# Mutating a minibinder against a Bradyrhizobium integrase

The target was an integrase from Bradyrhizobium, possibly a single domain of it.

Target sequence: MADEPRIDIGRYFEKHGRKPSGRGYWVFRIVSPLATARDHELRMPEEMAFKEACERALEVAALRKSTRIVLLPE

Starting binder sequence: SRPLTRRERREIRRLVRRYARRVRRASRAGALELIREFLRELERIGRKYGLQGNRAFSDTQSALYLFFFALLRQLFPGQ

Backbone model:
Amino acid sequence: MADEPRIDIGRYFEKHGRKPSGRGYWVFRIVSPLATARDHELRMPEEMAFKEACERALEVAALRKSTRIVLLPE
Amino acid sequence: SRPLTRRERREIRRLVRRYARRVRRASRAGALELIREFLRELERIGRKYGLQGNRAFSDTQSALYLFFFALLRQLFPGQ
């Protein structure tokens, strides 16, 4: 099985009591594959649909060779 | 976090212009490699000026990731 990035929505759900949906200013943590390197906090510069934001986060994670993305609760 | 200085912004702007020009002339695979190079160069600027953890710099990195992917989608539609 190829490793593909997963978007962990658990912290968002814990804070908001619902799954992410609709439009927003989404913030993701792109987790570094190396323990010695900083994670990157990807803050969307404009309001967009959650699905679109996820697509952007997956692109950035691929560039950073990250397999773990966390949706931050804002 | 402090705002970026004029020198920092100018250096980043020059880097963006150089890489955008190169990306517009590349194949899709070449463009992806150029974007990776750009991001490494941008991180070098961050280290040069001690900008790790600076909010304005992090926001700039985020905007520039999205700018280059938007450019890639414009140049290679259907991907």
């Amino acid at each position: 099985m190829a490793d593909e990035p997963r978007i962990d929505i658990g912290r968002y759900f814990e804070k908001h009591g619902r799954k992410p949906s609709g439009r927003g200013y989404w913030v993701f943590r792109i987790v570094s594959p190396l323990a010695t390197a900083r994670d990157h906090e990807l803050r969307m510069p404009e309001e967009m649909a959650f699905k679109e934001a996820c697509e952007r986060a997956l692109e950035v994670a691929a560039l950073r060779k990250s397999t773990r993305i966390v949706l931050l609760p804002e | 976090s402090r705002p970026l200085t004029r020198r920092e912004r100018r250096e980043i702007r020059r880097l963006v212009r150089r890489y955008a020009r190169r990306v517009r002339r590349a194949s899709r695979a070449g463009a992806l490699e150029l974007i990776r190079e750009f991001l490494r160069e941008l991180e070098r600027i961050g280290r040069k000026y001690g900008l790790q953890g600076n909010r304005a710099f992090s926001d700039t990195q985020s905007a520039l990731y999205l700018f280059f992917f938007a450019l890639l989608r414009q140049l290679f539609p259907g991907q």

All structures and effects on binding described here came from computation, not experiment.

## The binder's third helix

The first step changed binder tyrosine 65 to phenylalanine. Relative to the reference (the best design so far, here the starting one), predicted binding deteriorated. Tyr65 had packed against the target's His40, Val60 and Arg64 and hydrogen-bonded to Arg64. Phenylalanine keeps the ring but lacks the hydroxyl, so that bond probably mattered, although the variant could not be placed reliably.

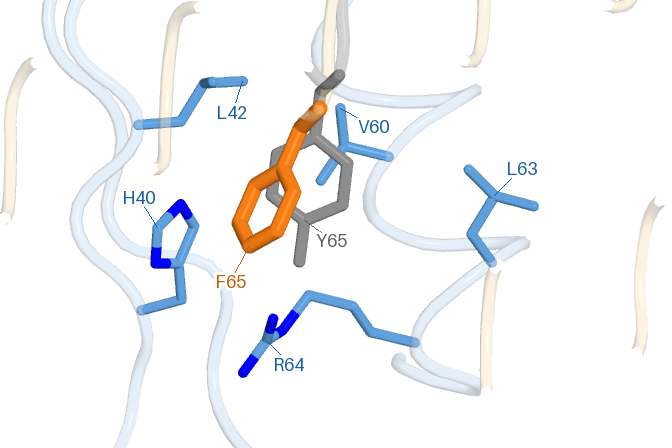
Tyrosine 65 to phenylalanine near target His40, Val60 and Arg64, with the old side chain gray, the new one orange and target residues blue. Dashes in these pictures mark polar contacts in a single prediction; the description keeps to bonds found in a majority of the models.

For the variant combining serine 62 to phenylalanine with phenylalanine 69 to glycine, predicted binding deteriorated sharply. Binder Ser62 had hydrogen-bonded to His40 and the backbone of Glu41 and Arg43 on a target strand, while Phe69 had rested on Glu59 and Leu63 of a target helix. No dependable complex emerged, and neither mutation could be blamed alone.

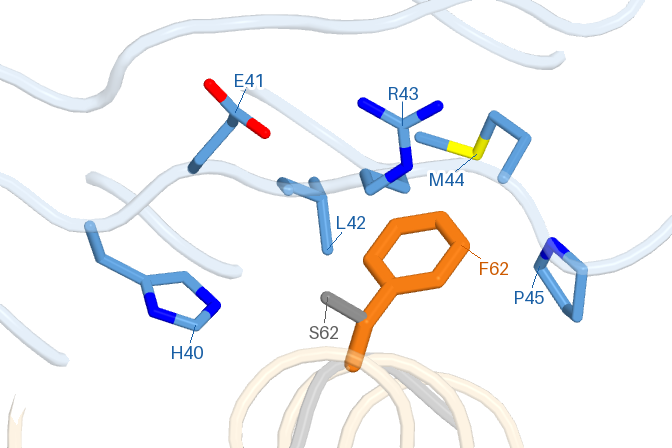
Serine 62 to phenylalanine, overlaid on the earlier pose beside target His40, Glu41, Leu42 and Arg43.

In terms of predicted binding, serine 62 to alanine alone was a setback. Its pose was uncertain, but alanine amounts to serine without the hydroxyl and is unlikely to clash. The loss therefore pointed to hydrogen bonding with the target strand.

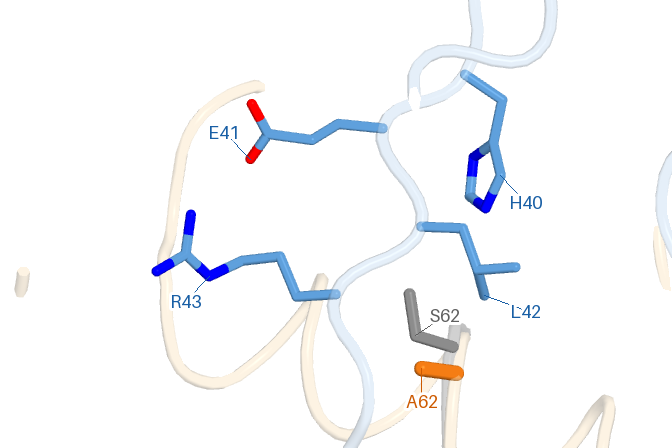
Serine 62 to alanine beside target His40, Glu41, Leu42 and Arg43.

Once arginine 73 was changed to asparagine, the modelled interaction was undermined. Binder Arg73 had formed a salt bridge with target Glu59, despite lying near the like-charged Arg56. Short, neutral asparagine cannot make that bridge, which presumably outweighed any relief from repulsion; its actual placement remained unclear.

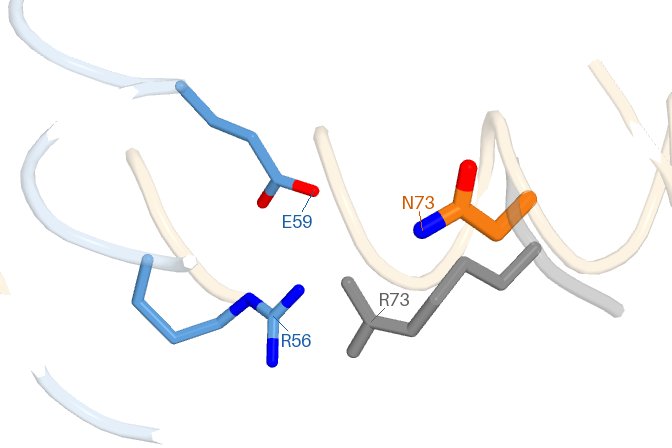
Arginine 73 to asparagine near target Arg56 and Glu59.

The variant pairing serine 58 to threonine with leucine 66 to glutamate was dropped, as it was predicted to bind far worse. Binder Ser58 had only grazed target His40 and Glu41, whereas Leu66 had packed against Pro45 and Arg56. Putting a charge into that packing site was a plausible cause, but the mutations were not separated and no clear pose was found.

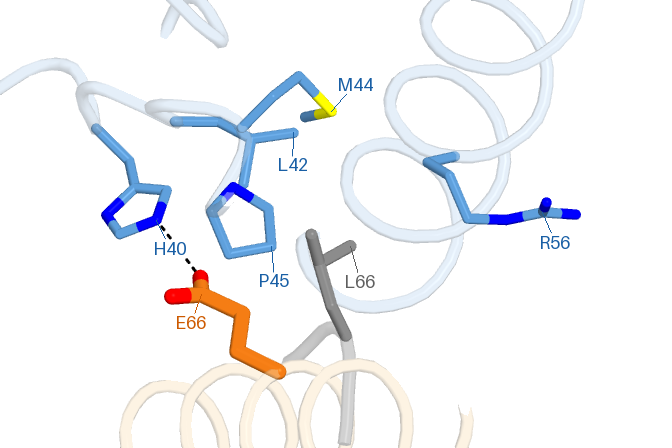
Leucine 66 to glutamate near target Leu42, Met44, Pro45 and Arg56.

## Contacts along the target's helix and strand

With arginine 36 changed to tryptophan, predicted binding fell far below that of the reference. Arg36, on the binder's second helix, had lain against target Leu63. The variant had no trustworthy pose; a broad, rigid ring may have fitted poorly where a flexible chain could adapt.

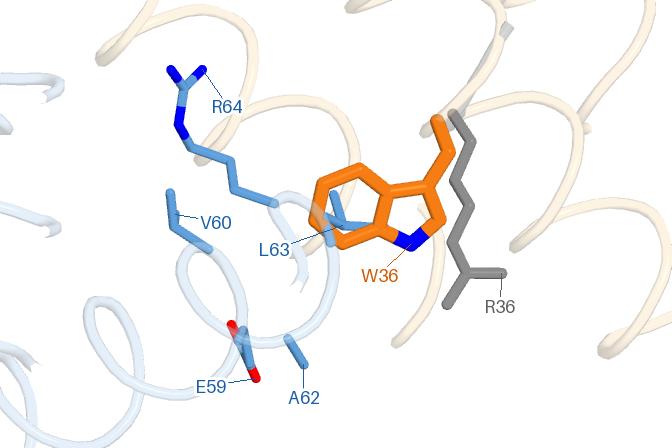
Arginine 36 to tryptophan, overlaid on the earlier pose near target Ala62, Leu63 and Arg64.

For the variant with valine 16 to alanine and serine 62 to asparagine, binding probably improved, and it became the reference. Position 16, in the binder's first helix, had no lasting target contact before or after. Asn62 kept the hydrogen bonds to target His40 and the Glu41 backbone but lacked the one to Arg43. Binder Ile35 and Tyr65 gained packing against target Leu63. The credit could not be divided between the mutations.

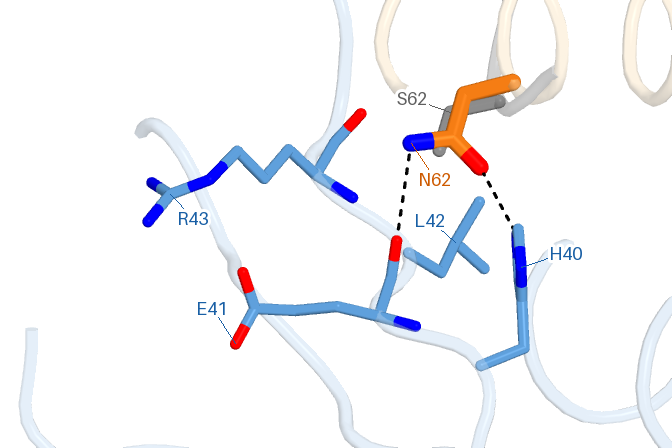
Serine 62 to asparagine beside target His40, Glu41, Leu42 and Arg43.

In terms of predicted binding, asparagine 62 to leucine was a large step backward. Leucine resembles asparagine in size, but its side chain cannot hydrogen-bond to the target's His40 or Glu41. No convincing pose was obtained, consistent with a need for a polar group here.

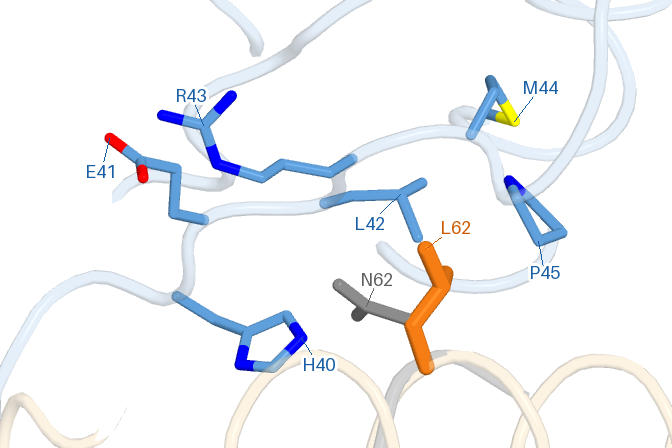
Asparagine 62 to leucine, overlaid on the earlier pose beside target His40, Glu41, Leu42 and Arg43.

Once phenylalanine 69 was changed to alanine, the modelled interaction was greatly strengthened, giving a new reference. The ring had touched target Glu59, Val60 and Leu63; alanine touched only Glu59. Binder Leu39 and Tyr65 also lost their packing on target Leu63. However, binder Arg36 gained a hydrogen bond to the target's Ala62 backbone and packed against Lys65, despite their like charges. Removing the ring may have let the helices settle into a better fit, a reminder that a residue can make many contacts and still be in the way.

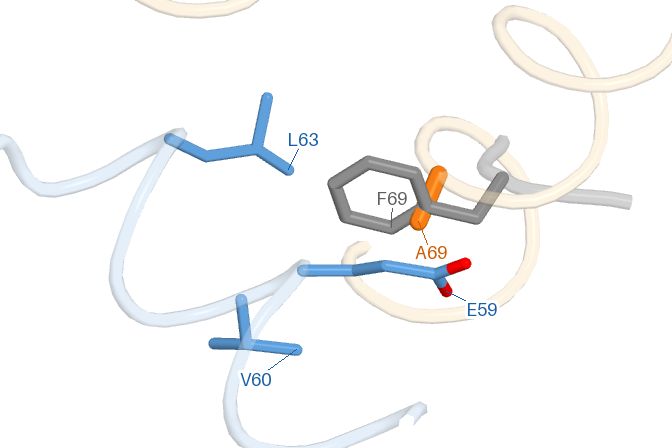
Phenylalanine 69 to alanine beside target Glu59, Val60 and Leu63.

The variant joining asparagine 62 to lysine with leucine 66 to alanine was discarded, with far weaker predicted binding. It replaced the binder's short hydrogen-bonding partner for target His40 and Glu41 with a long, charged chain, and trimmed the side chain that had met Pro45 and Arg56. Either could have been costly, and the pose was too uncertain to interpret.

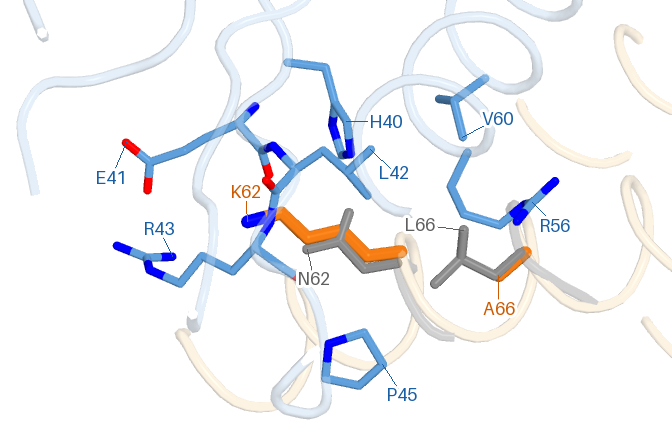
Asparagine 62 to lysine and leucine 66 to alanine, overlaid on the earlier pose near target His40, Glu41, Pro45 and Arg56.

## The rim of the interface

With leucine 72 changed to serine, predicted binding deteriorated relative to the reference. Leu72, in the binder's third helix, had only brushed target Leu63, and serine made no persistent contact. So light a touch hardly explained the result; leucine may also have stabilized the binder's own helix.

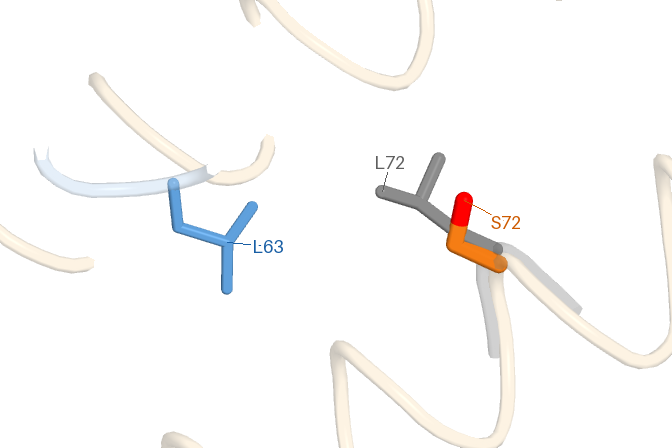
Leucine 72 to serine near target Leu63.

For the arginine 36 to asparagine variant, binding probably weakened. Binder Arg36 had by then been hydrogen-bonding to the backbone of target Ala62 and Leu63 and packing against Lys65. Asparagine merely skimmed Leu63 and Lys65. Together with the tryptophan result, this suggested that the end of the target helix suited a long, flexible hydrogen-bond donor.

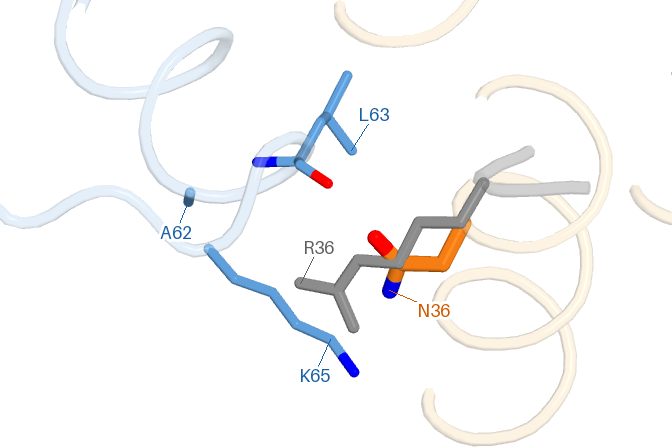
Arginine 36 to asparagine near target Ala62, Leu63 and Lys65.

In terms of predicted binding, alanine 63 to arginine was an improvement, and it was carried forward. Ala63, in the binder's third helix, had made no regular contact, whereas arginine reached Pro45 in a target loop. No salt bridge appeared, so the gain probably came from the long side chain lying against the proline ring.

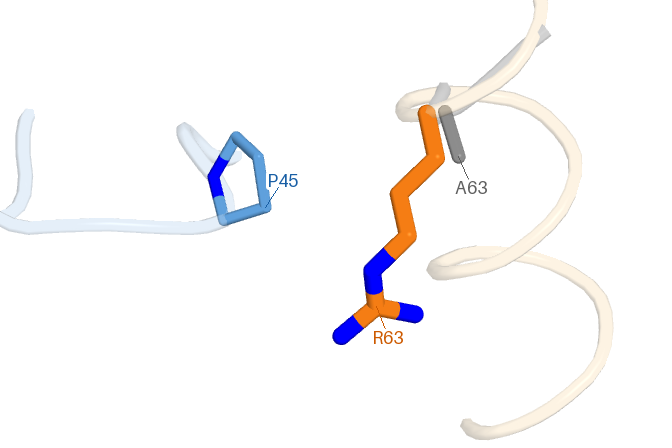
Alanine 63 to arginine beside target Pro45.

Once glycine 50 was changed to arginine, the modelled interaction stayed about the same, and the mutation was not kept. Neither residue in this binder loop engaged the target consistently, so the added charge apparently found no partner.

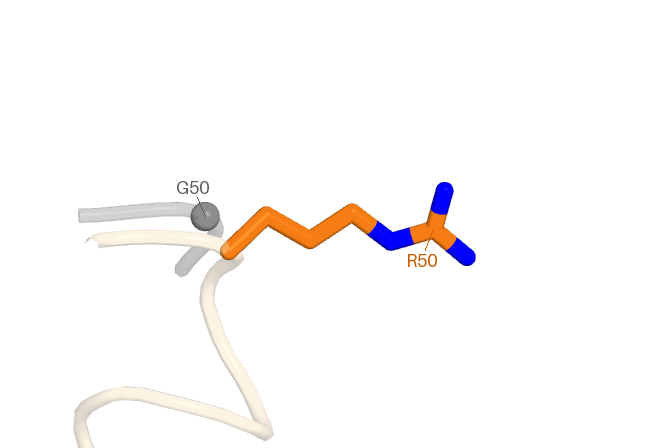
Glycine 50 to arginine, with no target residue close enough to be drawn.

## The strand-facing site and the binder's outer surface

The asparagine 62 to glutamine variant was rejected, being predicted to bind much worse. Binder Gln62 hydrogen-bonded to the backbone of target Glu41 and Arg43 and packed on Leu42 and Arg43, but the bond to His40 was gone. Binder Arg63 also lost its contact with target Pro45. One extra methylene seemed enough to disturb the fit, so polarity alone did not suffice.

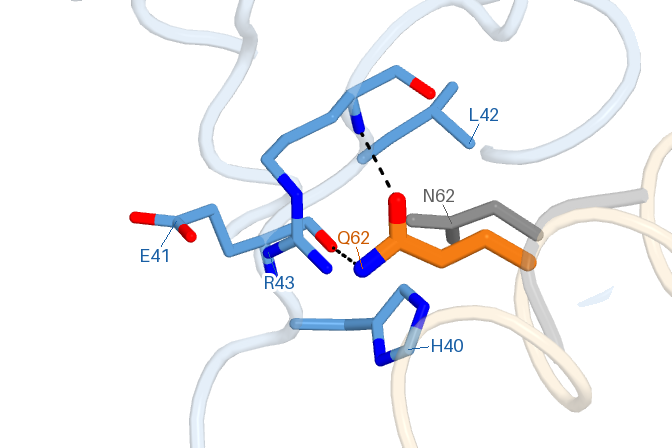
Asparagine 62 to glutamine beside target His40, Glu41, Leu42 and Arg43.

With asparagine 62 changed to tryptophan, predicted binding dropped steeply from the reference. The variant could not be positioned with confidence. Its large ring probably had no room where asparagine had bonded to target His40 and Glu41.

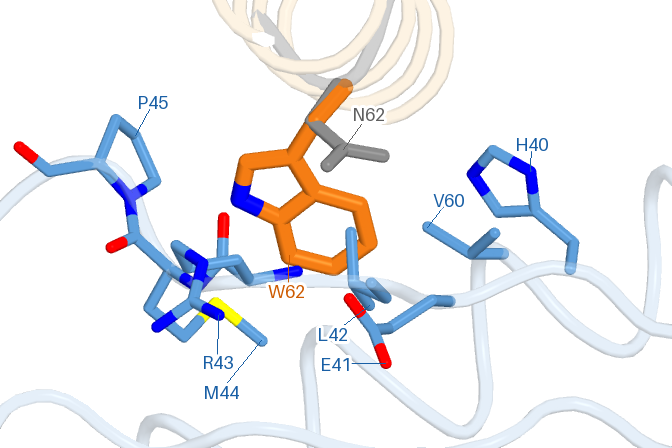
Asparagine 62 to tryptophan, overlaid on the earlier pose near target His40, Glu41, Leu42 and Arg43.

For the arginine 47 to glutamate variant, binding probably remained about level, and the reference stood. This site on the binder's second helix had no sustained target contact with either residue, which likely explained why even a charge reversal mattered little.

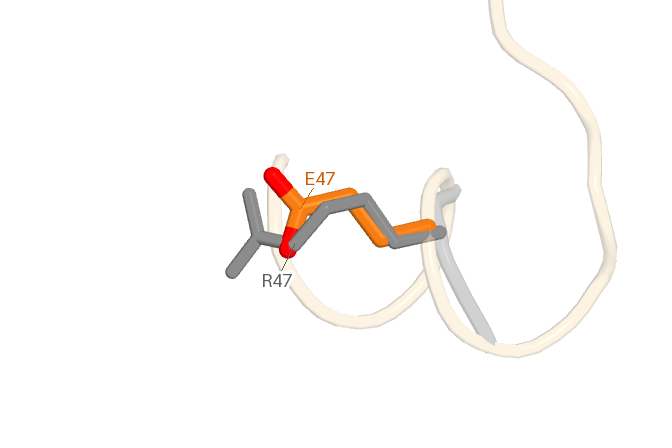
Arginine 47 to glutamate, with no target residue near enough to be drawn.

In terms of predicted binding, asparagine 62 to serine was an improvement, and the variant became the reference. The restored serine kept the bonds to target His40 and the Glu41 backbone and regained the one to the Arg43 backbone, though it no longer packed on Leu42. Binder Leu39, Gln52 and Gln61 gained contacts with target Leu63, Arg38 and His40, respectively, while binder Ala69 left target Glu59. The smaller side chain apparently seated better. Asparagine's earlier gain might thus have owed something to the accompanying valine 16 to alanine, or depended on neighbors that had since changed.

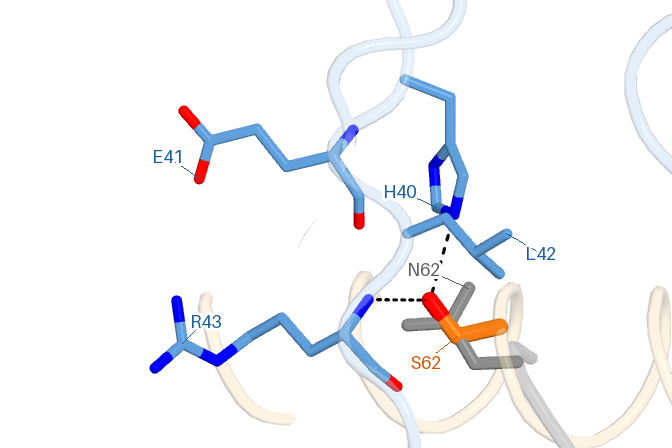
Asparagine 62 to serine beside target His40, Glu41, Leu42 and Arg43.

Once arginine 55 to glutamate and serine 62 to isoleucine were made together, the modelled interaction was severely undermined, and the reference was retained. Binder Arg55 had packed against target Arg43, so an opposite charge might have seemed attractive. Instead the binder adopted a different pose, with Glu55 only glancing off target Ala37, Arg38 and Arg64. Binder Ile62 packed on target His40, Val60, Leu63 and Arg64, without serine's hydrogen bonds. The separate effects remained unknown.

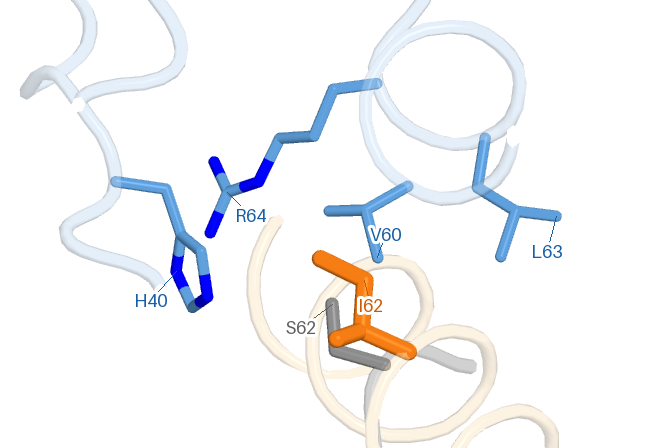
Serine 62 to isoleucine, with the old binder overlaid on the new pose near target His40, Val60, Leu63 and Arg64.

## The whole interface

The best design carried valine 16 to alanine, alanine 63 to arginine and phenylalanine 69 to alanine. It was predicted to bind far better than the starting design, with a confidently modelled interface.

Final binder sequence: SRPLTRRERREIRRLARRYARRVRRASRAGALELIREFLRELERIGRKYGLQGNRAFSDTQSRLYLFFAALLRQLFPGQ

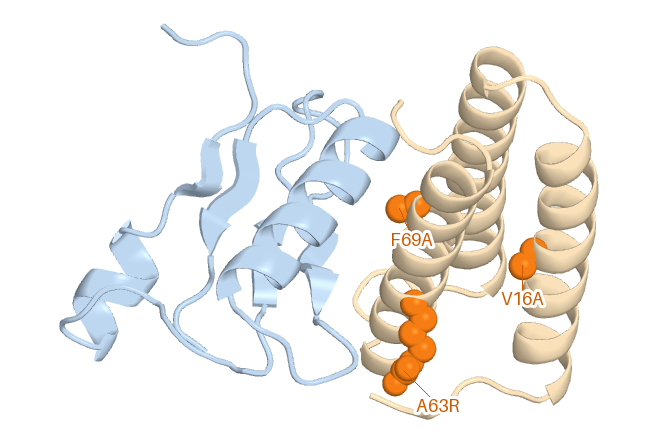
The final complex, with the target pale blue, the binder pale orange and side chains that differ from the start as orange spheres.

Against the target strand, the predictions favored a small hydrogen-bonding residue at binder position 62, with serine preferred and asparagine tolerated. Against the target helix, they favored tyrosine at 65 for packing and bonding to Arg64, arginine at 73 for the salt bridge to Glu59, and arginine at 36 to reach the backbone at the helix end. Alanine suited binder position 69, arginine at 63 added packing on target Pro45, and leucine at 72 was worth keeping.

Binder Leu66 packed among target Leu42, Met44, Pro45, Arg56 and Val60, suggesting a need for a hydrophobic side chain, though it was never mutated alone. Binder Ile35 and Leu39 covered target Leu63, and binder Glu43 paired with target Arg64, but these positions went untested.

The predictions argued against long or nonpolar side chains at binder position 62, a bulky ring at 36 or 69, and removing the polar groups at 36, 65 or 73. Changing charge away from the target, at 47 or 50, offered no predicted benefit.